# Editing a nanobody against a nuclear transport factor 2 family protein

Target, a nuclear transport factor 2 family protein from Nocardia: MSAALQTMFTYRPGEGLDPRHAFDAATPLLEPELARSGAPAAITLAPVTPDMWEHWRDQHVTVTAIARTAADDHPADTATRAARVVTVSMQPSDNTPVLRLVVFAVADRTHGRAGAGWLLSDVQVAP

Starting nanobody, numbered sequentially: QVQLVETGGGLVQPGGSLRLSCTASGFTFSDYFMNWVRQAPGKGLEWLSGISADGWPTYYVDSVKGRFTISRDNAKNTLYLQMNSLQPDDTAVYFCARPRRIGYLGNPGSKYWGQGTQVTVSS

The two are predicted to dock like this:
């Protein structure tokens, strides 16, 4: 689940018009239903304005996300489900302040899918 | 429509305790990871604590860990924050907050937190 979160919050503004490009890049790590339904909401998950995005694009800035699972208690994993609280630090390559998110994430292993690993099935970002 | 209503704030002396409540309506409360945030005078919002939909896991920022306890009662659509060992720098407006969730579009006018409840810690 950390890889999916790092992918969807890592931005290359020269490659897309808004954060949706990063969400789309995470698609192989998402449950198909989440991937299909989540893209329209992706631009609202982090506090990134169109002006910030344009500035980053013009200045050739990238934003790198680092996801760390919190050390707090969590439910034991099942054969098909893992749930975690994850902190995501989004670090621009310029002097723009680091954005920090607290994320509740669930990953599932879908039954009957040959070769399928753990896929992110739910993401909730604290304000 | 989504509503969140915080109650339980007040004036306490240092070392005192308060219990905050937040009543939720207009969404399926039991499906959401819920949060407490605060805003001290002249400061930005500070995220304090979160709790999963079924009451576990919980998470706390270091500054409140051991002093604050988040809990919820899904049958009553209510979120709680028990605050112990309060200090003057805990003075703030406290908000109950619903997360932004992938797969759910936000609408203009959507509410992610309530009006807040004032907590003042002074001698």
């Amino acid at each position: 689940m950390s890889a999916a979160l790092q992918t969807m919050f890592t931005y290359r503004p020269g490659e897309g018009l808004d954060p949706r490009h990063a969400f789309d890049a995470a698609t192989p790590l998402l449950e198909p239903e989440l991937a299909r339904s989540g893209a329209p909401a992706a631009i609202t998950l982090a506090p990134v304005t169109p002006d910030m995005w344009e500035h980053w694009r013009d200045q050739h800035v990238t934003v790198t996300a680092i996801a760390r699972t919190a050390a707090d208690d969590h439910p034991a994993d099942t054969a098909t489900r893992a749930a975690r609280v994850v902190t995501v630090s989004m670090q621009p390559s310029d002097n723009t302040p680091v954005l920090r998110l607290v994320v509740f994430a669930v990953a599932d292993r879908t039954h009957g899918r040959a070769g399928a690993g753990w896929l992110l099935s739910d993401v909730q970002v604290a304000p | 429509q989504v509503q969140l209503v915080e109650t339980g704030g007040g004036l306490v002396q240092p070392g005192g305790s308060l219990r905050l409540s937040c009543t939720a309506s207009g969404f399926t409360f039991s499906d959401y990871f819920m949060n407490w945030v605060r805003q001290a005078p002249g400061k930005g919002l500070e995220w304090l604590s979160g709790i999963s939909a079924d009451g576990w896991p919980t998470y706390y920022v270091d500054s409140v860990k051991g002093r604050f306890t988040i809990s919820r009662d899904n049958a009553k659509n209510t979120l709680y924050l028990q605050m112990n060992s309060l200090q003057p720098d805990d003075t703030a407006v406290y908000f109950c907050a619903r997360p932004r969730r992938i797969g759910y579009l936000g609408n203009p006018g959507s509410k992610y937190w309530g009006q807040g409840t004032q907590v003042t810690v002074s001698s």

All structures and binding effects here are computed estimates that await experimental confirmation.

## Trial 1: Y32P, Y59R, P99L, L105H

In the starting design, the first reference, binder Y32 grazes target Q124 and P99 packs against it. Y59 touches target D72 and V85, and L105 meets target P40 and A41. With these edits, the binder is predicted to underperform the reference. No reliable pose emerges, so the cause is unresolved.

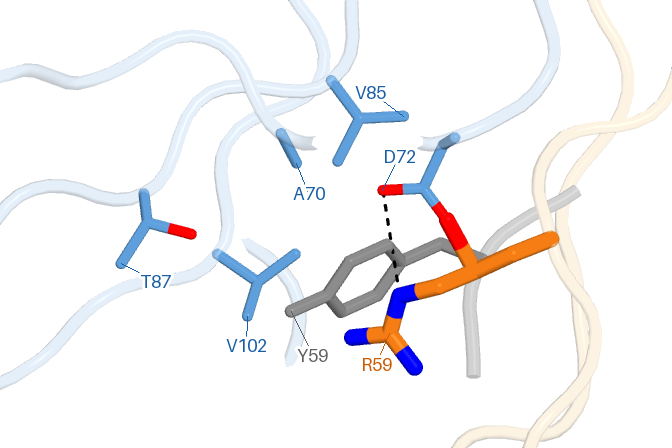
Y59R near target D72 and V85, with the old side chain gray, the new one orange and target residues blue. Each close-up shows one of several predicted models, with close polar atoms joined by dashes; the text follows the consensus of the predictions, so the two can differ.

## Trial 2: P57M, Y59F, I102T, G103E

Binder P57 rests on target H74 and P75, and Y59 on D72 and V85. I102 fills a hydrophobic patch including target F23, L34, L45 and V123, while G103 skims G38. The set is computed to be unfavorable for binding. Its pose is uncertain, but added polarity near that patch may hurt.

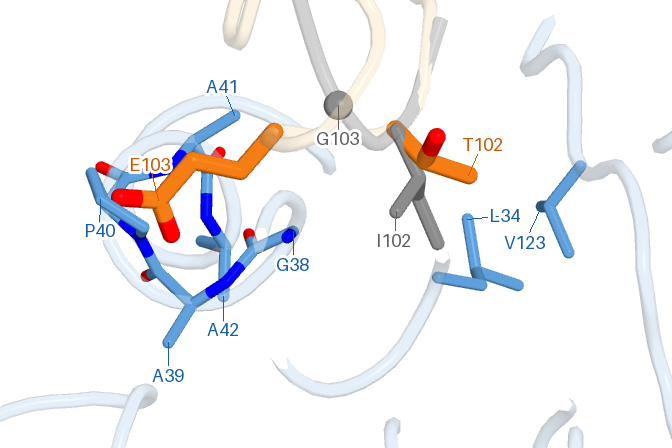
I102T and G103E near target L34, G38 and V123.

## Trial 3: Y59W, R100N, R101K, L105R

Binder Y59 touches target V85, and L105 touches A41. R100 pairs its backbone with target V125, and R101 forms a salt bridge with target D122. Predicted engagement wanes. Without a dependable pose, no single edit can be blamed.

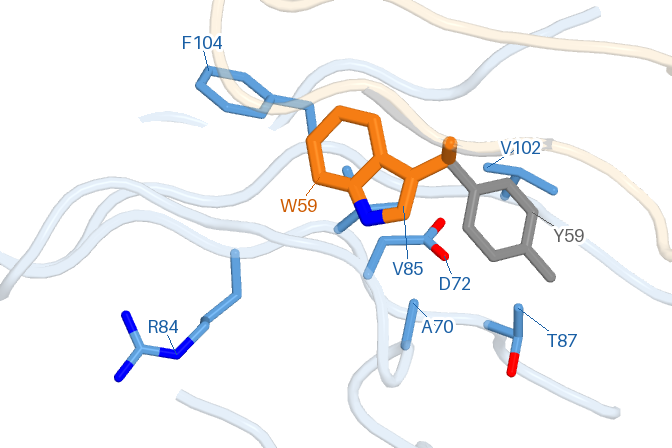
Y59W near target D72, V85 and F104.

## Trial 4: F33W, P57L, R100K, R101G

Binder F33 lies against target V85, F104 and Q124, while P57, R100 and R101 meet target P75, V125 and D122, respectively. The variant is expected to bind about equally, and the reference stays.

The pose shifts. The salt bridges to target D122 and D72 disappear, but W33 hydrogen-bonds to D122 and L57 extends to target R84, V85 and F104. Gains plausibly offset losses.

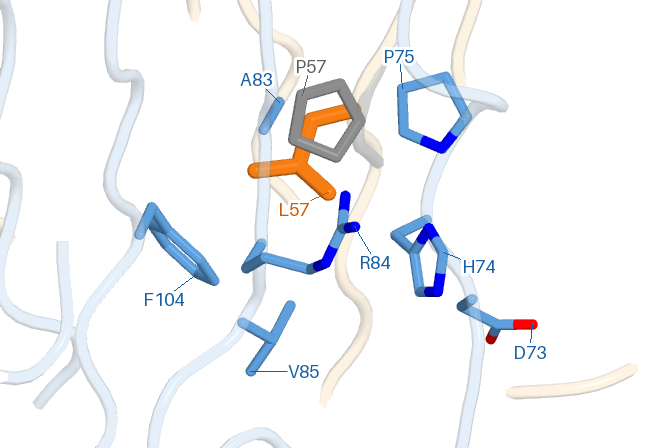
P57L near target H74, P75, V85 and F104.

## Trial 5: G103F

Binder G103 only brushes target S37, G38 and A41. The predicted effect of phenylalanine is unfavorable. The ring might crowd this stretch of the target, though the model cannot place the variant reliably.

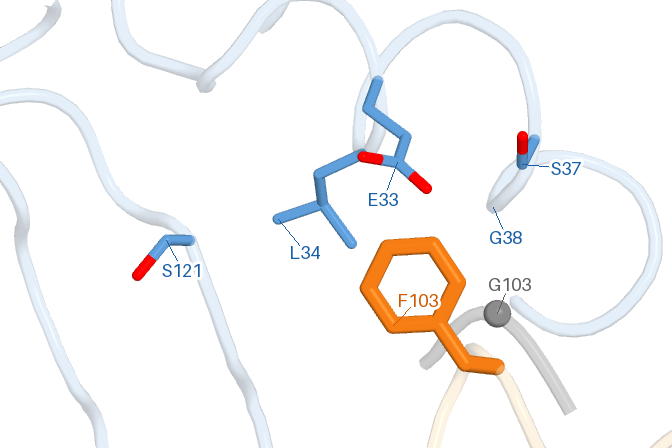
G103F near target L34, S37 and G38.

## Trial 6: P57W

Binder P57 sits on the target loop at H74 and P75. With P57W in place, the modelled binder falls below the reference. Its contacts are uncertain, but a rigid indole may be too bulky here.

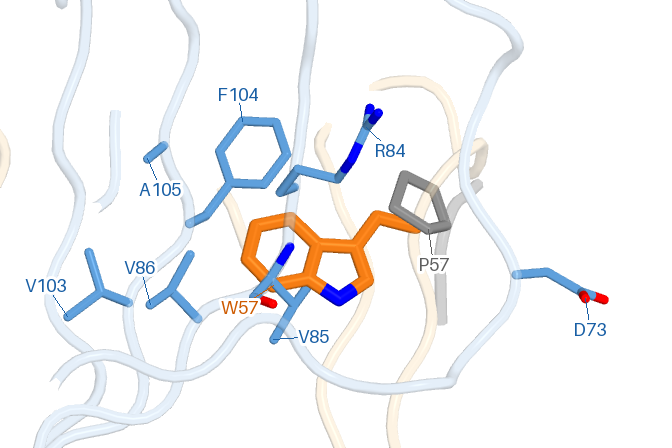
P57W near target D73, V85 and F104.

## Trial 7: I102T

Binder I102 nestles among target M8, F23, L34, L45 and V123. I102T alone is predicted to be unfavorable. Although the pose is unresolved, a smaller side chain bearing a hydroxyl probably suits these nonpolar neighbors poorly.

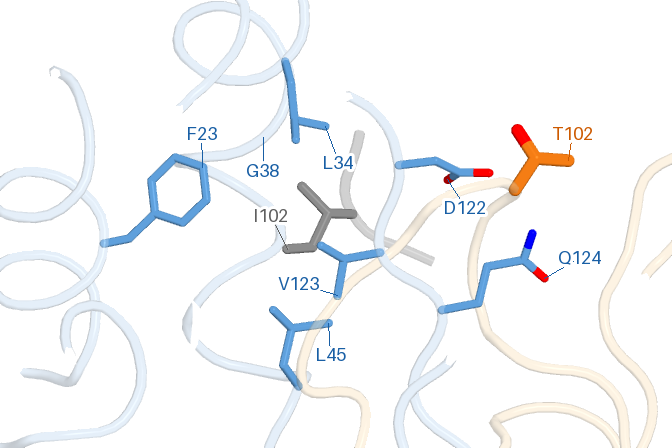
I102T near target F23, L34, L45 and V123.

## Trial 8: R100K

Binder R100 shares a backbone hydrogen bond with target V125. With lysine, predicted engagement intensifies, and R100K enters the reference.

K100 instead makes a backbone hydrogen bond to target Q124. Binder P57 loses target H74, and K65 loses its salt bridge to target D72. Both side chains at position 100 are positive, and these contacts do not explain the gain.

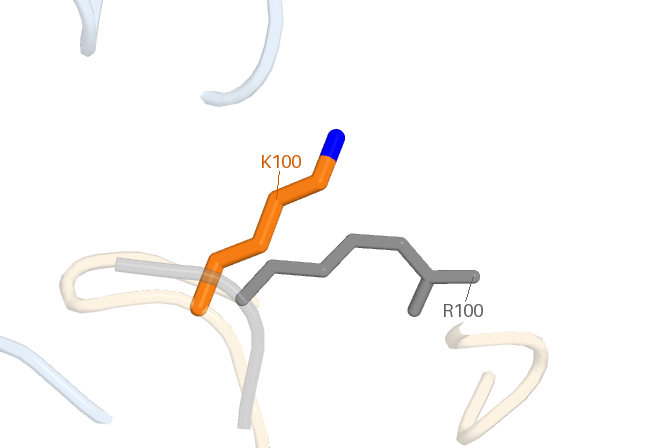
R100K, with no target residue close enough to be drawn.

## Trial 9: Y59D

Binder Y59 now lies against target V85 and F104. The Y59D variant is expected to bind far worse. No trustworthy pose results, but a short carboxylate is probably a poor replacement for a ring covering hydrophobic strand residues.

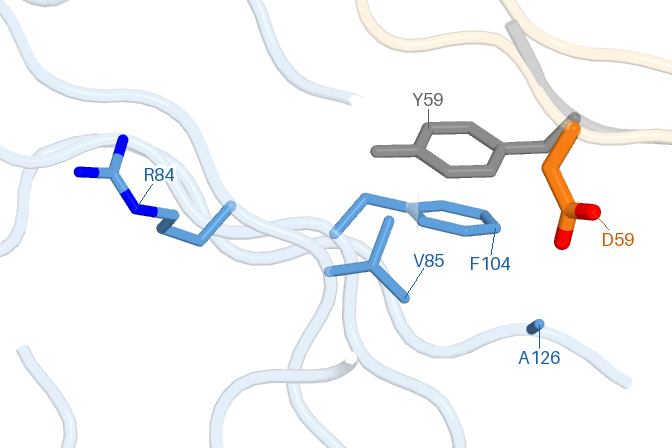
Y59D near target V85 and F104.

## Trial 10: F33T, Y104T

Binder F33 touches target F104 and Q124, while the binder's own Y104 touches target V125 and P127. The computed effect is strongly unfavorable. New contacts are unknown, though threonines likely cover much less surface than the rings they replace.

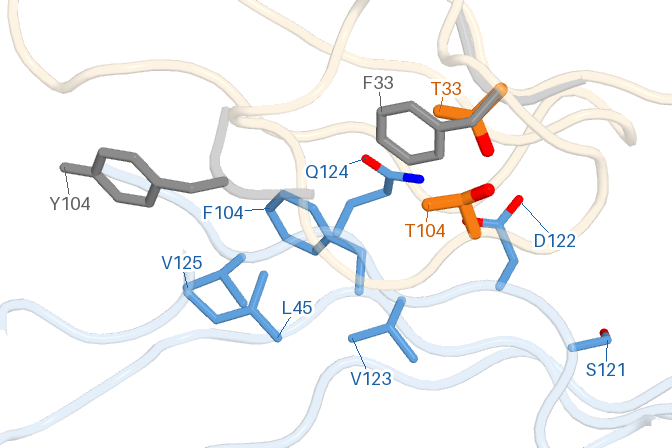
Y104T and F33T near target F104, Q124 and V125.

## Trial 11: F33Y

This edit adds only a hydroxyl to the binder ring facing target F104 and Q124. With it, the binder is predicted to fall far below the reference. The pose is uncertain, but burying a hydroxyl without a partner could be costly.

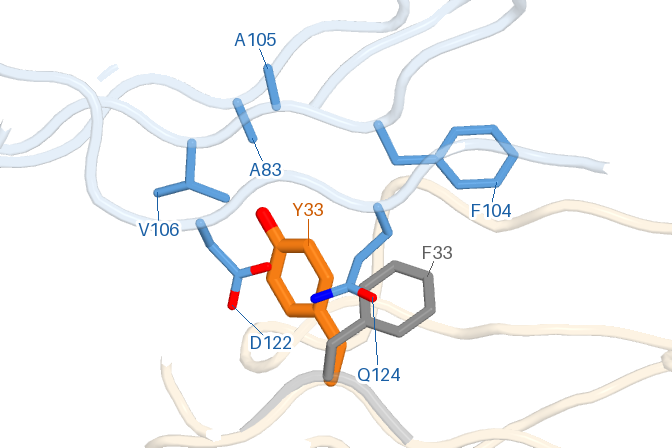
F33Y near target F104, D122 and Q124.

## Trial 12: D54G, P57L, R101G, I102F

Binder D54 and R101 form salt bridges with target R81 and D122, respectively. P57 touches target V85, and I102 occupies the hydrophobic patch. The set is modelled as strongly unfavorable, with no settled pose. Lost charge pairs or an oversized ring in the patch may contribute.

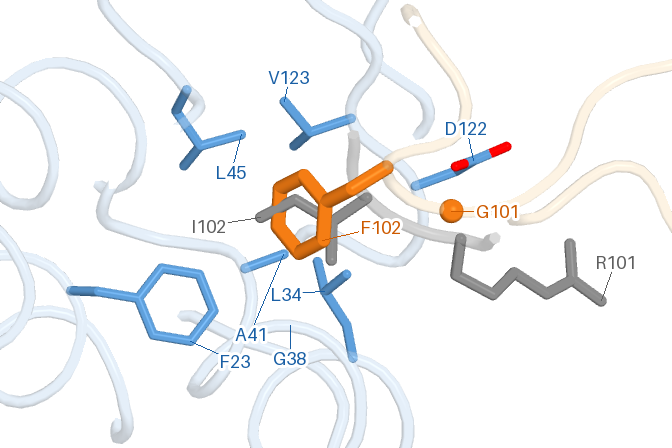
I102F and R101G near target F23, L45 and D122.

## Trial 13: D54Q, K100L, I102S, L105I

Binder D54 pairs with target R81, K100 bonds to Q124, and I102 fills the patch. L105 lies along target F104 and Q124 to A126. Predicted engagement wanes sharply, leaving the pose undetermined. Serine at 102 is a plausible contributor, given the I102T result.

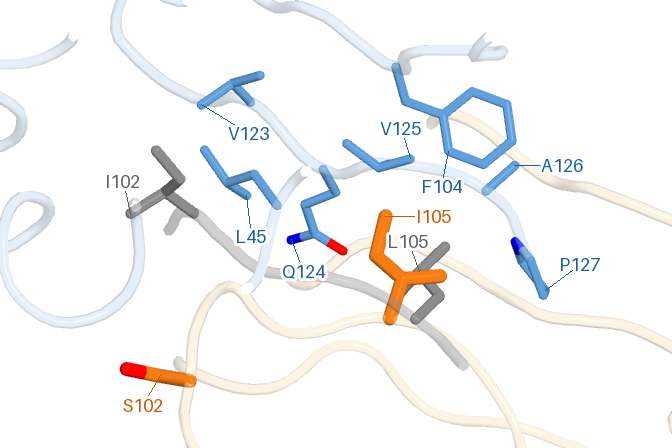
L105I and I102S near target L45, F104 and V125.

## Trial 14: W56K, Y59H, G106S, K111E

Binder W56 touches target P75, and Y59 covers V85 and F104. G106 grazes target V125 and P127, while K111 has no lasting contact. The variant is expected to bind better, and all four edits carry forward.

In a shifted pose, K56 keeps target P75, H59 meets A70 and V85, and E111 reaches P127, while S106 makes no stable contact. Binder S52 gains target F104, and P57 regains H74. The benefit may come from this overall reseating.

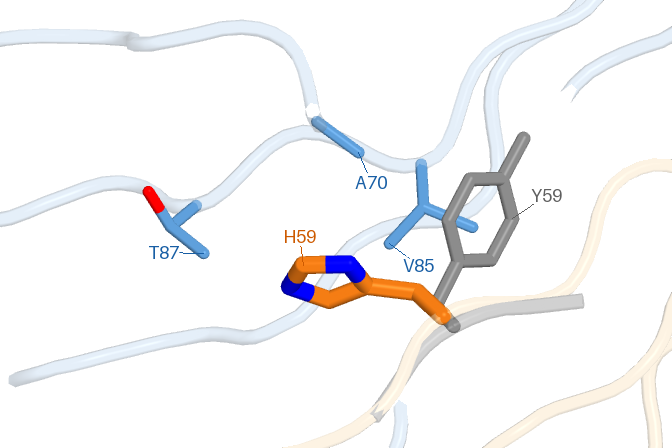
Y59H near target A70, V85 and T87.

## Trial 15: P57V, I102K

Binder P57 now contacts target H74, P75, A83, R84 and F104, and I102 remains in the patch. The predicted effect is strongly unfavorable. No firm pose is available, but placing lysine's charge among nonpolar residues is the likelier problem.

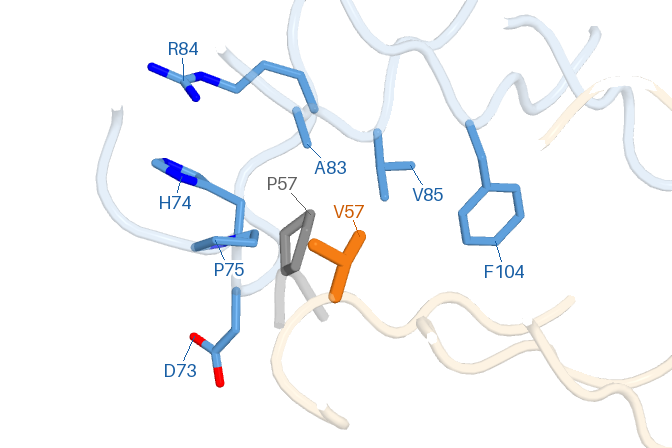
P57V near target H74, P75 and F104.

## Trial 16: F33G, R101N

Binder F33 covers target V85, F104 and Q124, and R101 pairs with target D122. With these edits, the modelled binder greatly underperforms the reference. Its placement is unclear, though losing both ring and charge probably weakens its hold on the target's strands.

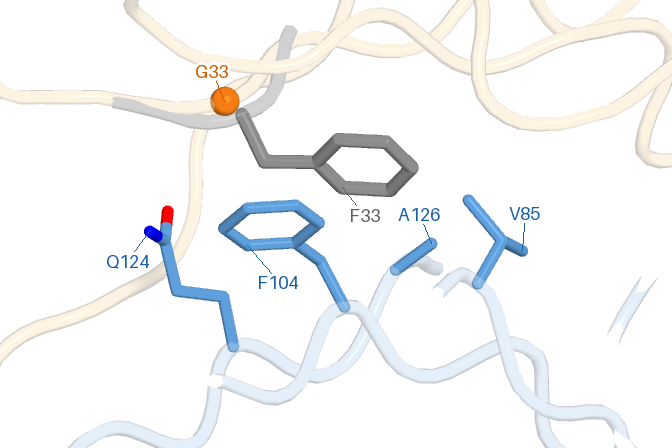
F33G near target V85, F104 and Q124.

## Trial 17: P57I, G103W

Binder P57 sits between the target's H74 loop and F104, while G103 skims target L34, S121 and D122. The pair is computed to be favorable and joins the reference.

I57 contacts target H74, P75, A83 and F104, and W103 rests on target D122, although I102 loses G38. Added packing may explain the gain, but neither edit is isolated. Despite G103F, position 103 evidently can accept a ring in this setting.

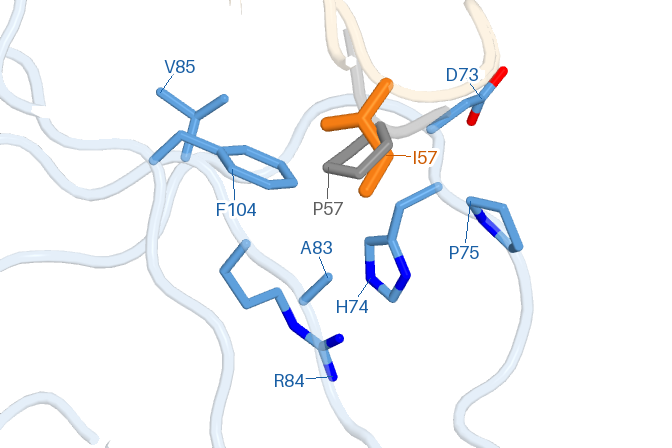
P57I near target H74, P75, A83 and F104.

## Trial 18: I57L, H59Y, W103G, S106G

Binder I57 touches target A83, F104 and the H74 loop, and H59 hydrogen-bonds to target D72. W103 lies on target D122, and S106 has no regular partner. Predicted engagement wanes sharply, so the reference stands.

L57 trades target A83 and F104 for R84 and V85. Y59 lacks the hydrogen bond, G103 leaves D122, and G106 only grazes target E33 and S37. Binder F33 also loses V85, and S52 loses F104. Together these losses probably outweigh the new contacts, including binder W47 on target F104 and A126.

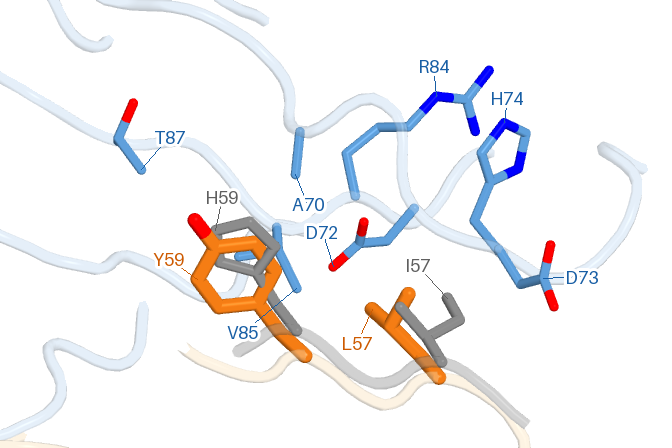
I57L and H59Y near target D72, H74 and V85.

## The design with W56K, P57I, Y59H, R100K, G103W, G106S and K111E

The trial 17 design is the best overall and is predicted to bind far better than the start.

Final sequence: QVQLVETGGGLVQPGGSLRLSCTASGFTFSDYFMNWVRQAPGKGLEWLSGISADGKITHYVDSVKGRFTISRDNAKNTLYLQMNSLQPDDTAVYFCARPKRIWYLSNPGSEYWGQGTQVTVSS

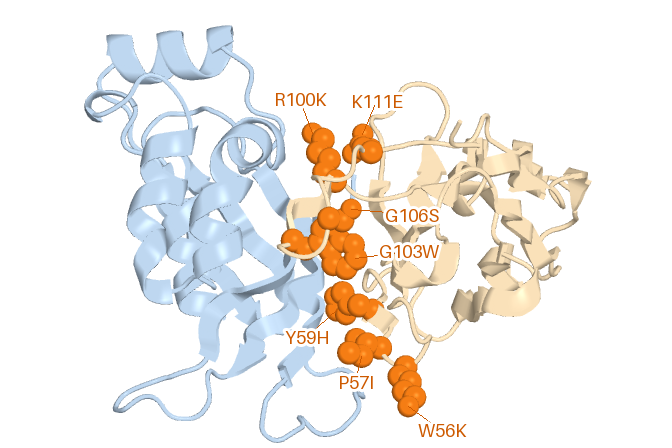
The final complex, with the target pale blue, the binder pale orange and side chains that differ from the start as orange spheres.

The predictions favor isoleucine at binder position 102, set among target F23, L34 and L45 with its backbone paired to V123. They also favor phenylalanine at 33, over target V85, F104 and Q124. Nearby, binder R101 supplies a positive charge for target D122, and K100, the only edit favorable on its own, ends up contacting target T44, L45 and V125.

Other preferences rest on combined edits: isoleucine at 57 between the target's loop and strands, histidine at 59 bonding to target D72, tryptophan at 103 on target D122, and glutamate at 111 beside target P127.

The predictions argue against polar or charged residues at binder position 102, tyrosine or small residues at 33, tryptophan at 57 and aspartate at 59. Bulk at 103 appears to depend on the ring chosen or on the edits around it.